The surface this binder covers is mostly helical, with a short loop at one edge, and it mixes charged side chains with hydrophobic patches. It belongs to a tick transposon protein from Rhipicephalus microplus, possibly a single domain of it, and the binder is a nanobody.

Target sequence: MWLLENDTPPRPLPKTGISRRARAFLLRLRTDCSRTAARQFRFTSSGSPSCAECPAEETTEHILLHCPGYTEQRRRLFDAYSRLGLPHVSLDHLRFPQAPRSSLMRAFEALLEFFGDAALIARL

Starting nanobody: EVQLVESGGGLVQAGGSLGLSCSASGLTFSDYSMGWYRQAPGKQREFVARITRSDFEMYADTVKGRFTISRDNAKNTVYLQMNSLKPEDTAVYYCSSRELLGDEYWGQGTLVTVSS

Predicted complex (target, then binder):
């Protein structure tokens, strides 16, 4: 079981209120199993680890926190987390929000909408 | 077959208000995130607003404080209330629906013209 920065176990993903596909996507995100270019290069040694939007490697952290190609989508995501009273400085803040169920569901919705708006759902 | 039908577009003076609605059929409406996008002539389609399945509202920075999205699951309808309209809000407005990680569906669009 992963522990957050303060030794708190992460809240489990909800069993209801999200589809099986959305839950599976969130699980891949939490376990670093998303099919980013950097991960695919690491396992296949073929292709490129590079982000299509900028010179950096395409990691989950790059997509969510740094890539200039997703600035508007990220701004909406960060605004959503702020309105919920949630931090959004680190990858783990975004992947493991600590909130009551209603706010938790809204945070996951905002996170999934980020990937939908970035057109990354089918690939990752 | 999923159908999204927008209505409420028209001509309005700058500073005025206009309400758009979008009726959905052929889907379980409460399972969908609903949104509005717009496209001005010669420009790319841009995000305007979204309301999630849990009624969580998201807005583009250009419309915050002026536009309000809402939904009525009993009527299978999403609304966009547009206040303090500006000429730069002139565009074809498209309703969209998205199941989380599912297909995205689009309406035919409704024209909004804001005159100065």
């Amino acid at each position: 079981m992963w522990l957050l920065e303060n030794d708190t176990p992460p809240r489990p993903l909800p069993k209801t209120g999200i589809s099986r596909r959305a839950r599976a996507f969130l699980l891949r995100l939490r376990t670093d199993c998303s099919r980013t270019a950097a991960r695919q290069f690491r396992f296949t040694s073929s292709g490129s680890p590079s982000c299509a939007e900028c010179p950096a490697e395409e990691t989950t952290e790059h997509i969510l926190l740094h890539c200039p190609g997703y600035t508007e989508q990220r701004r909406r995501l960060f605004d959503a987390y702020s309105r919920l009273g949630l931090p959004h400085v680190s990858l783990d803040h975004l992947r493991f929000p600590q909130a009551p169920r209603s706010s938790l569901m809204r945070a996951f919705e905002a996170l999934l909408e980020f990937f939908g708006d970035a057109a990354l759902i089918a690939r990752l | 077959e999923v159908q999204l039908v927008e209505s409420g577009g028209g001509l309005v003076q700058a500073g005025g208000s206009l309400g758009l609605s979008c009726s959905a059929s052929g889907l379980t409406f409460s399972d969908y995130s609903m949104g509005w996008y717009r496209q001005a002539p010669g420009k790319q389609r841009e995000f305007v607003a979204r309301i999630t399945r849990s009624d969580f509202e998201m807005y583009a920075d250009t419309v915050k404080g002026r536009f309000t999205i809402s939904r009525d699951n009993a009527k299978n309808t999403v609304y966009l209330q547009m206040n303090s309209l500006k000429p730069e809000d002139t565009a074809v407005y498209y309703c969209s629906s998205r199941e989380l990680l599912g297909d995205e569906y689009w309406g035919q669009g409704t024209l909004v013209t804001v005159s100065s």

Every structure and every change in binding here comes from computation, with nothing measured. Numbering runs sequentially along each chain, rather than by an antibody scheme. Swapped residues always belong to the binder, and the residues they touch belong to the target. Each variant is compared with the parent sequence, our best design so far.

## Positions 33 and 53

We begin with glycine in place of Ser33, which hydrogen-bonds to Glu113, and tyrosine in place of Arg53, which bonds to the Gly17 backbone. The predicted binding call is a large loss. No reliable pose emerges. Glycine lacks serine's hydroxyl, which may matter, but either swap could be responsible.

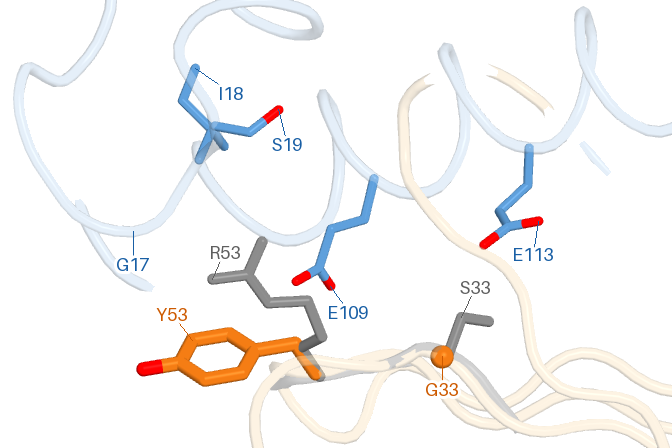
Gly33 and Tyr53 overlaid on the parent pose near target Gly17 and Glu113, with old side chains gray, new ones orange and target residues blue. Throughout, dashed lines are the polar contacts of just the one model drawn; a bond that most other predictions lack is treated as absent in the text.

## Positions 100 and 101

In CDR3, valine replaces Leu100, which rests on Leu112, and serine replaces Leu101, which lies against Arg21, Ala22, Phe25 and Ile121. This variant is predicted to bind far more weakly. It finds no convincing pose, perhaps because the shorter side chains leave a hydrophobic patch uncovered.

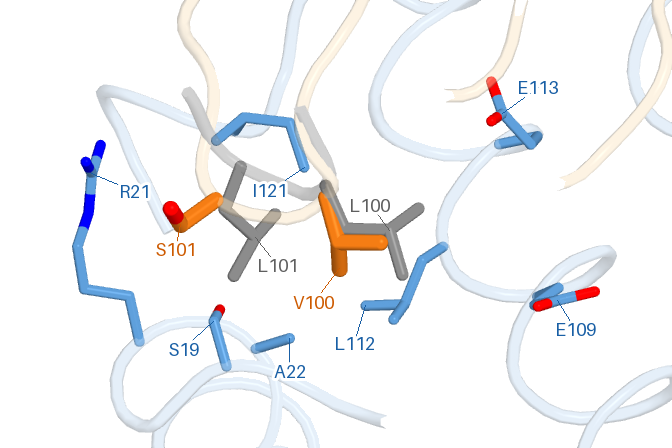
Val100 and Ser101 overlaid on the parent pose near target Ala22, Leu112 and Ile121.

## Positions 57 and 59

Glutamine replaces both Glu57, whose backbone bonds to Arg83, and Tyr59, which grazes Arg76. Computed binding goes sharply down. The placement is uncertain, and those modest contacts do not explain why.

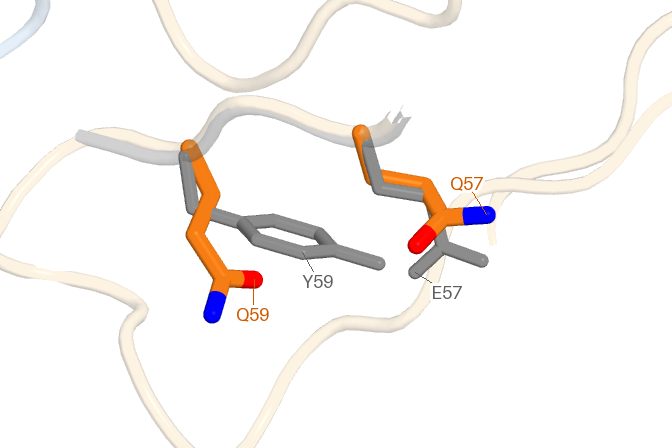
Gln57 and Gln59 overlaid on the parent pose, with no target residue close enough to draw.

## Positions 57 and 100

Now take proline in place of Glu57, the backbone partner of Arg83, and glutamine in place of Leu100, beside Leu112. The prediction is favorable, and this becomes the parent sequence.

Pro57 keeps the backbone bond and may stiffen CDR2. Gln100 lies against Ala22 and Leu112 while hydrogen-bonding to the backbone of Gly17 and Ser19, so its amide seems suited to the loop's exposed peptide groups. Elsewhere, the binder's Tyr37 gains a bond to target Asp117, while its Arg50 loses that partner. We cannot divide the credit between the swaps.

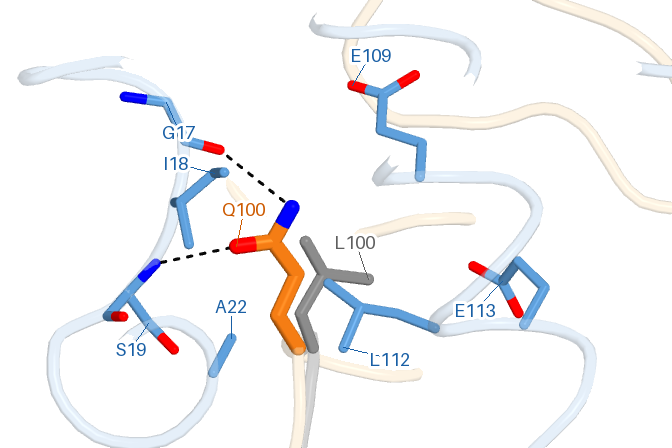
Gln100 in place of leucine, with target Gly17, Ser19, Ala22 and Leu112.

## Positions 54 and 101

Tyrosine replaces Ser54, which hydrogen-bonds to Arg106 and Glu109, and arginine replaces Leu101, on the Phe25 patch. The modelled result is a large loss, with no dependable pose. Plausibly, tyrosine crowds a small site, or arginine's charge fits poorly beside Phe25 and Arg21.

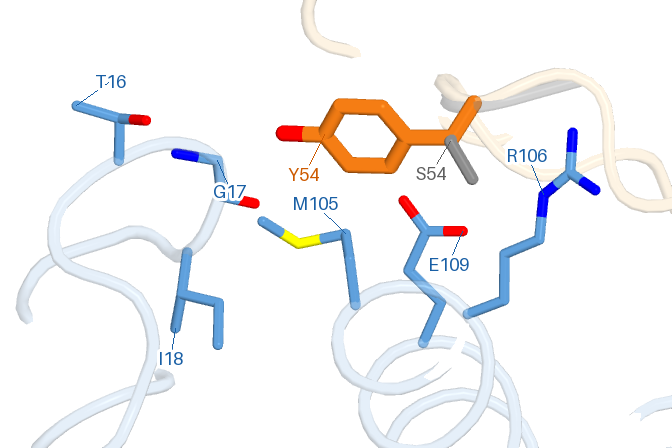
Tyr54 overlaid on the parent pose near target Met105, Arg106 and Glu109.

## Positions 52 and 103

We put methionine in place of Thr52, which hydrogen-bonds to Glu109, and glutamate in place of Asp103, which has no stable partner. This variant is expected to bind about as well as the parent sequence, which stays. Met52 lies against Glu109, Ala110 and Glu113, perhaps making up for the lost bond. Glu103 finds no steady partner either.

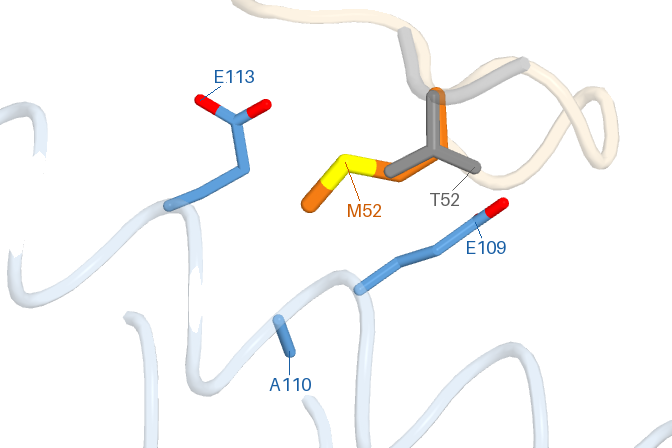
Met52 in place of threonine, with target Glu109, Ala110 and Glu113.

## Positions 52 and 53

Next comes leucine in place of Thr52, bonded to Glu109, and isoleucine in place of Arg53, now resting against Gly17. Predicted binding goes up, and both swaps join Pro57 and Gln100 in the parent sequence.

Leu52 lies across Glu109 and Glu113, and the Ile53 backbone bonds to Glu109. Glutamate has a nonpolar stem beneath its charged tip, and leucine may cover those stems well, although neither swap is tested alone.

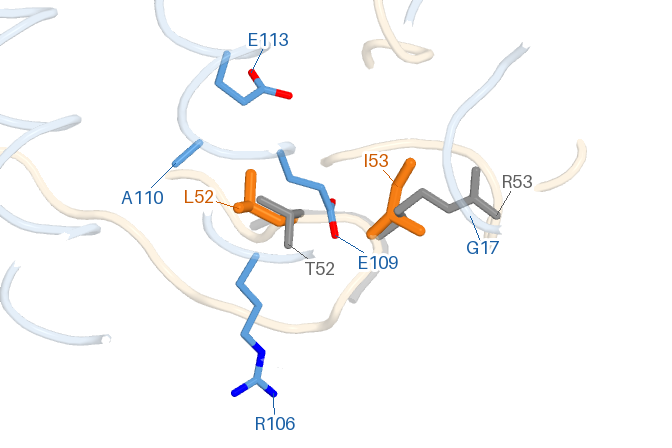
Leu52 and Ile53, with target Gly17, Glu109 and Glu113.

## Positions 56 and 100

Leucine replaces Phe56, which nestles among Ala80, Arg83, Leu84 and Arg106, and serine replaces Gln100, bonded to the target loop. The computed call is strongly unfavorable. Leu56 only brushes its site, and Ser100 loses the loop bonds. Both seem too small to reach their partners well.

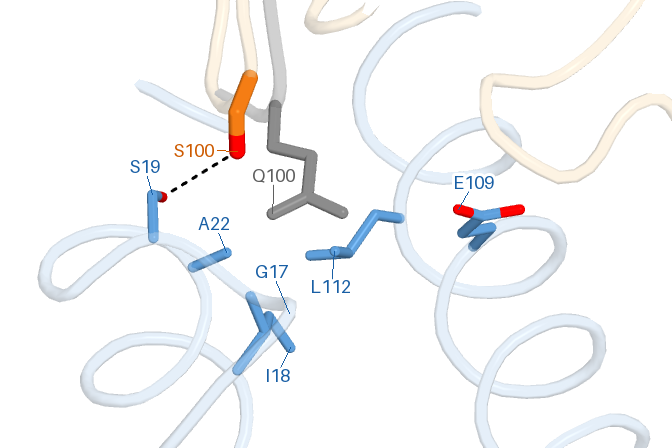
Ser100 in place of glutamine, with target Gly17, Ser19 and Ala22.

## Positions 59 and 98

Tryptophan replaces Tyr59, which skims Arg76, and lysine replaces Arg98, which forms salt bridges with Glu113 and Asp117. The predicted call is a heavy loss. The pose shifts, neither new residue holds a contact, and the binder's Ser33 and Tyr37 lose their bonds to those acids. Positive charge alone may be insufficient at 98.

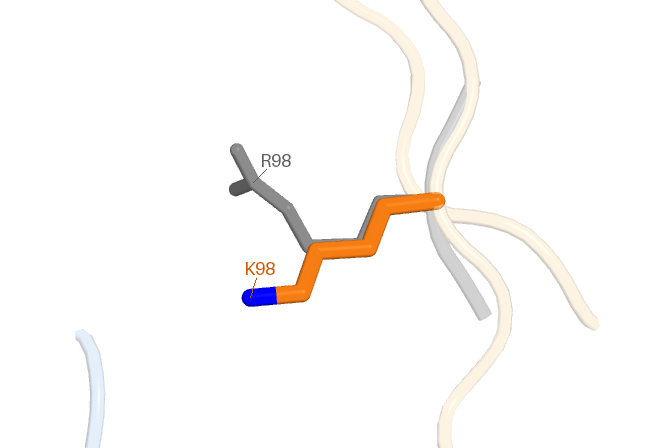
Lys98, with the parent binder overlaid on the new pose and no target residue close enough to draw.

## Positions 57 and 100 again

Here we have aspartate in place of Pro57, backbone-bonded to Arg83, and lysine in place of Gln100, at the target loop. The variant is modelled as a much weaker binder, without a trustworthy pose. Lysine cannot reproduce an amide's bonding pattern, though losing proline may also contribute.

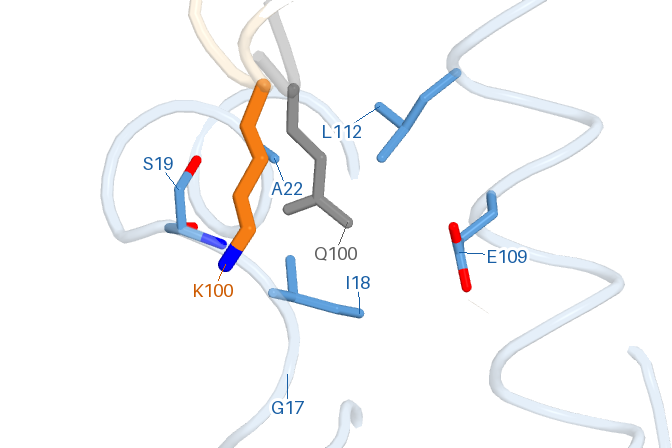
Lys100 overlaid on the parent pose near target Gly17, Ser19 and Leu112.

## Positions 31 and 53

Serine replaces Asp31, which has no steady contact, and arginine returns in place of Ile53, whose backbone bonds to Glu109. Predicted binding is essentially flat, so the parent sequence stays. Ser31 also lacks a partner, while Arg53 bonds to the Gly17 backbone and forms a salt bridge with Glu109. This hints that leucine at 52 matters more to the earlier gain than isoleucine at 53.

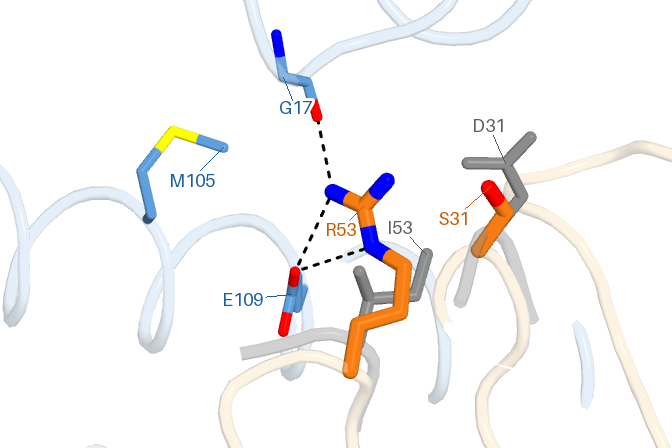
Arg53 and Ser31, with target Gly17, Met105 and Glu109.

## Positions 50 and 98

Lysine replaces both Arg50, paired with Glu113, and Arg98, paired with Glu113 and Asp117. The prediction is highly unfavorable. Lys50 forms salt bridges with both acids, but Lys98 hardly reaches them. That points again to position 98, where arginine's longer reach and broad charged head probably help.

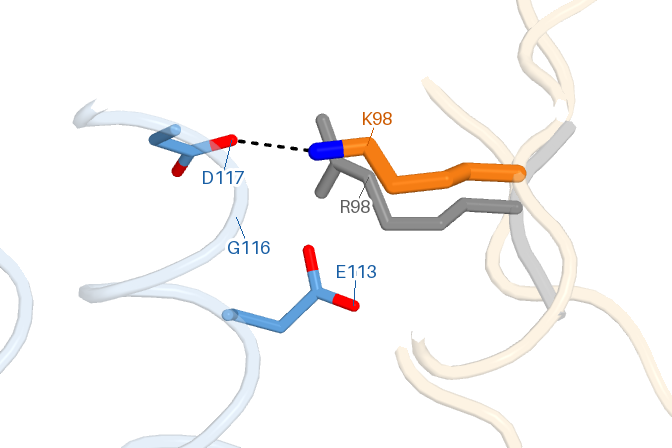
Lys98 in place of arginine, with target Glu113, Gly116 and Asp117.

## Positions 56 and 57

Take histidine in place of Phe56, against Ala80 and Leu84, and threonine in place of Pro57, backbone-bonded to Arg83. The computed call is a large loss, and the pose is unresolved. A smaller, more polar ring may suit this hydrophobic spot poorly, and any stiffening from proline is gone.

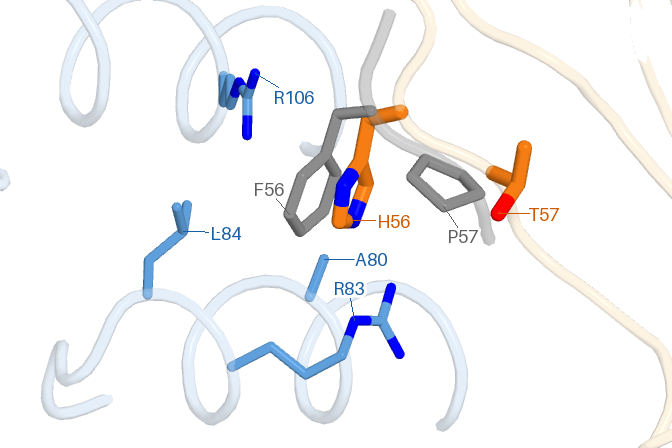
His56 and Thr57, with target Ala80, Arg83, Leu84 and Arg106.

## Positions 52 and 56

Isoleucine replaces Leu52, which covers Glu109 and Glu113, and proline replaces Phe56, beside Leu84. This variant is expected to bind far more weakly. No credible pose appears. Proline removes the aromatic ring and could distort CDR2, though isoleucine's branching may also cost something.

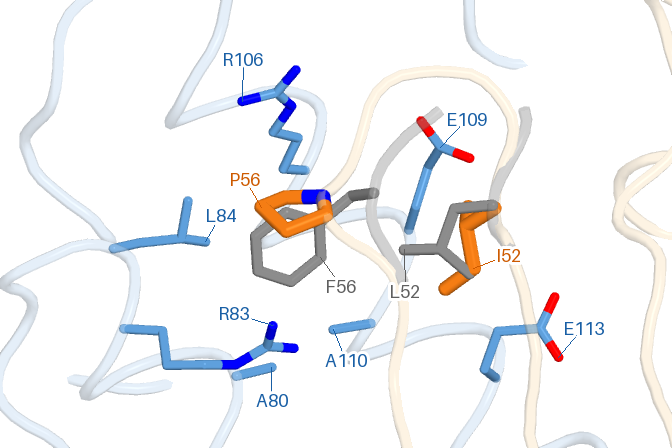
Ile52 and Pro56 overlaid on the parent pose near target Leu84, Glu109 and Glu113.

## Positions 33 and 101

We try glutamate in place of Ser33, bonded to Glu113, and phenylalanine in place of Leu101, on the Phe25 patch. Modelled binding drops steeply. Phe101 keeps leucine's contacts, whereas Glu33 brings a negative charge close to Glu113. Repulsion is the likelier explanation.

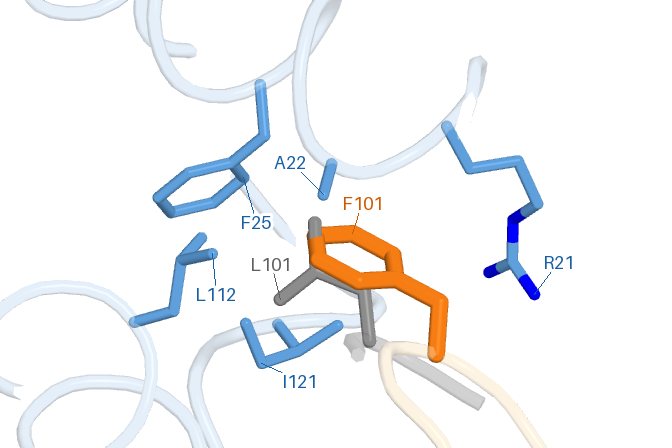
Phe101 in place of leucine, with target Arg21, Ala22, Phe25, Leu112 and Ile121.

## Positions 54 and 56

Tyrosine replaces Ser54, bonded to Arg106 and Glu109, and glutamine replaces Phe56, beside Ala80, Arg83 and Leu84. The predicted effect is unfavorable. Tyr54 reaches the Gly17 backbone and leans on Met105, but gives up serine's bonds. Gln56 holds only Arg106. The new contacts apparently fail to repay what is lost.

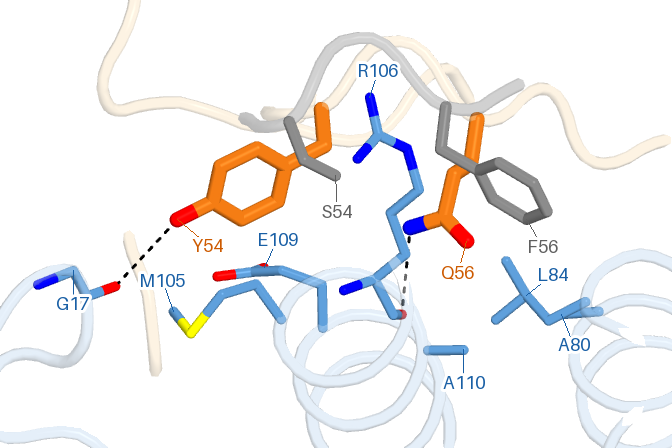
Tyr54 and Gln56, with target Gly17, Leu84, Met105 and Arg106.

## Positions 54 and 56 again

This time asparagine replaces Ser54, the partner of Arg106 and Glu109, and methionine replaces Phe56, between Arg83 and Arg106. The computed call is a large loss. Asn54 drops the Glu109 bonds, and Met56 keeps Ala80, Leu84 and Arg106 but misses Arg83. Similar chemistry with a different shape seems inadequate for this pair.

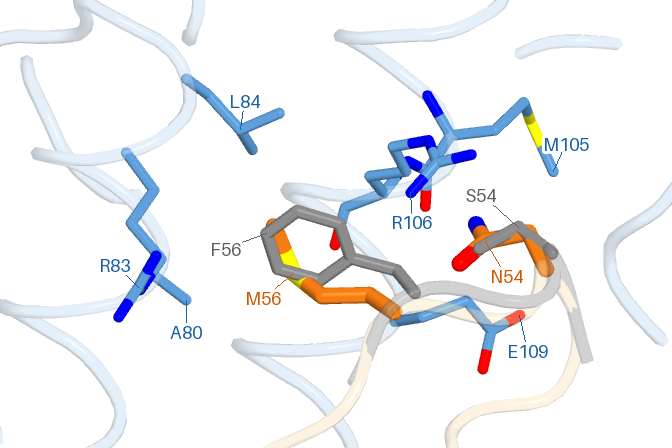
Asn54 and Met56, with target Arg83, Leu84, Arg106 and Glu109.

## Positions 52 and 56 again

Histidine replaces Leu52, over Glu109 and Glu113, and tryptophan replaces Phe56, in the site around Leu84. The variant is predicted to be a far weaker binder. Both new residues keep the old partners, but the binder's Ile53 and Ser54 each lose a backbone bond, and its Arg50 nears the like-charged target Arg76. The bulkier rings may displace CDR2.

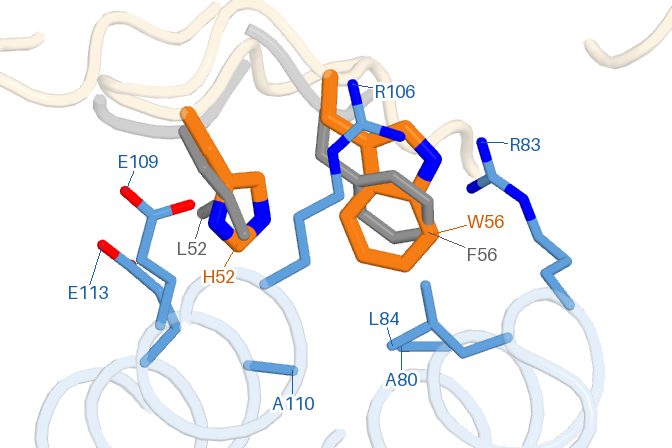
His52 and Trp56, with target Arg83, Leu84, Glu109 and Glu113.

## Positions 53 and 55

Arginine replaces Ile53, backbone-bonded to Glu109, and glycine replaces Asp55, which has no lasting target contact. Predicted binding falls sharply, and no reliable pose remains. Arg53 is tolerated alongside Ser31, so suspicion falls on Gly55. Contacts do not explain this, but aspartate may support the CDR2 turn.

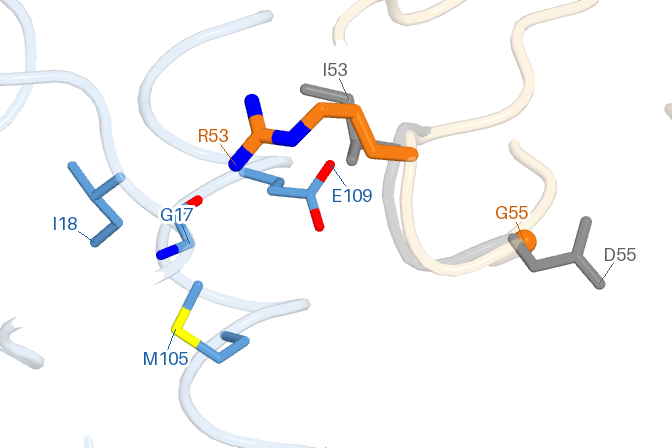
Arg53 and Gly55 overlaid on the parent pose near target Gly17, Met105 and Glu109.

## What the target asks for

The best design carries Leu52, Ile53, Pro57 and Gln100. It is predicted to bind far better than the starting nanobody, with moderate confidence in the modelled interface.

Final sequence: EVQLVESGGGLVQAGGSLGLSCSASGLTFSDYSMGWYRQAPGKQREFVARILISDFPMYADTVKGRFTISRDNAKNTVYLQMNSLKPEDTAVYYCSSREQLGDEYWGQGTLVTVSS

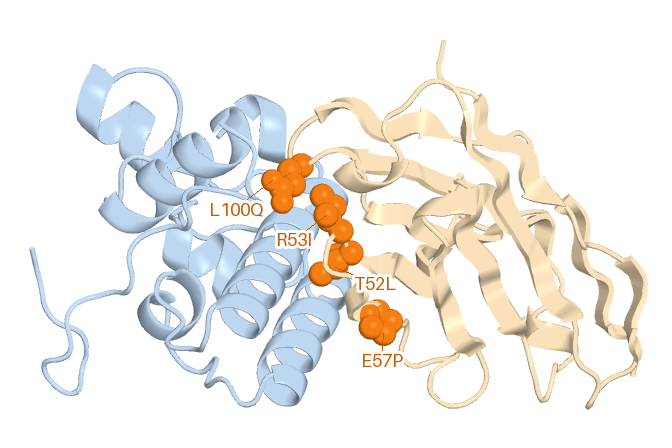
The whole final complex, with the target pale blue, the binder pale orange and the changed side chains as orange spheres.

Because the swaps come in pairs, single-position preferences are inferences. Around target Glu113 and Asp117, the predictions favor arginines at binder positions 50 and 98, supported by the hydroxyls of Ser33 and Tyr37. In CDR2, they favor leucine at 52 over the glutamate stems, a small serine at 54 for Glu109, and phenylalanine at 56 against Ala80 and Leu84. Asp55 and Pro57 may help shape that loop, while 53 accepts isoleucine or arginine.

In CDR3, the predictions favor glutamine at 100 for the target's loop backbone and a hydrophobic residue at 101 for Phe25 and Ile121. The binder's framework contributes too, though untested: Phe47 rests on target Arg76, and Asp61 and Lys64 pair with target Arg75 and Asp79.

The predictions argue against an acid at 33, lysine at 98, and shorter or charged side chains at 100 and 101. They also argue against disturbing Phe56, since every variant that replaces it is computed to bind more weakly.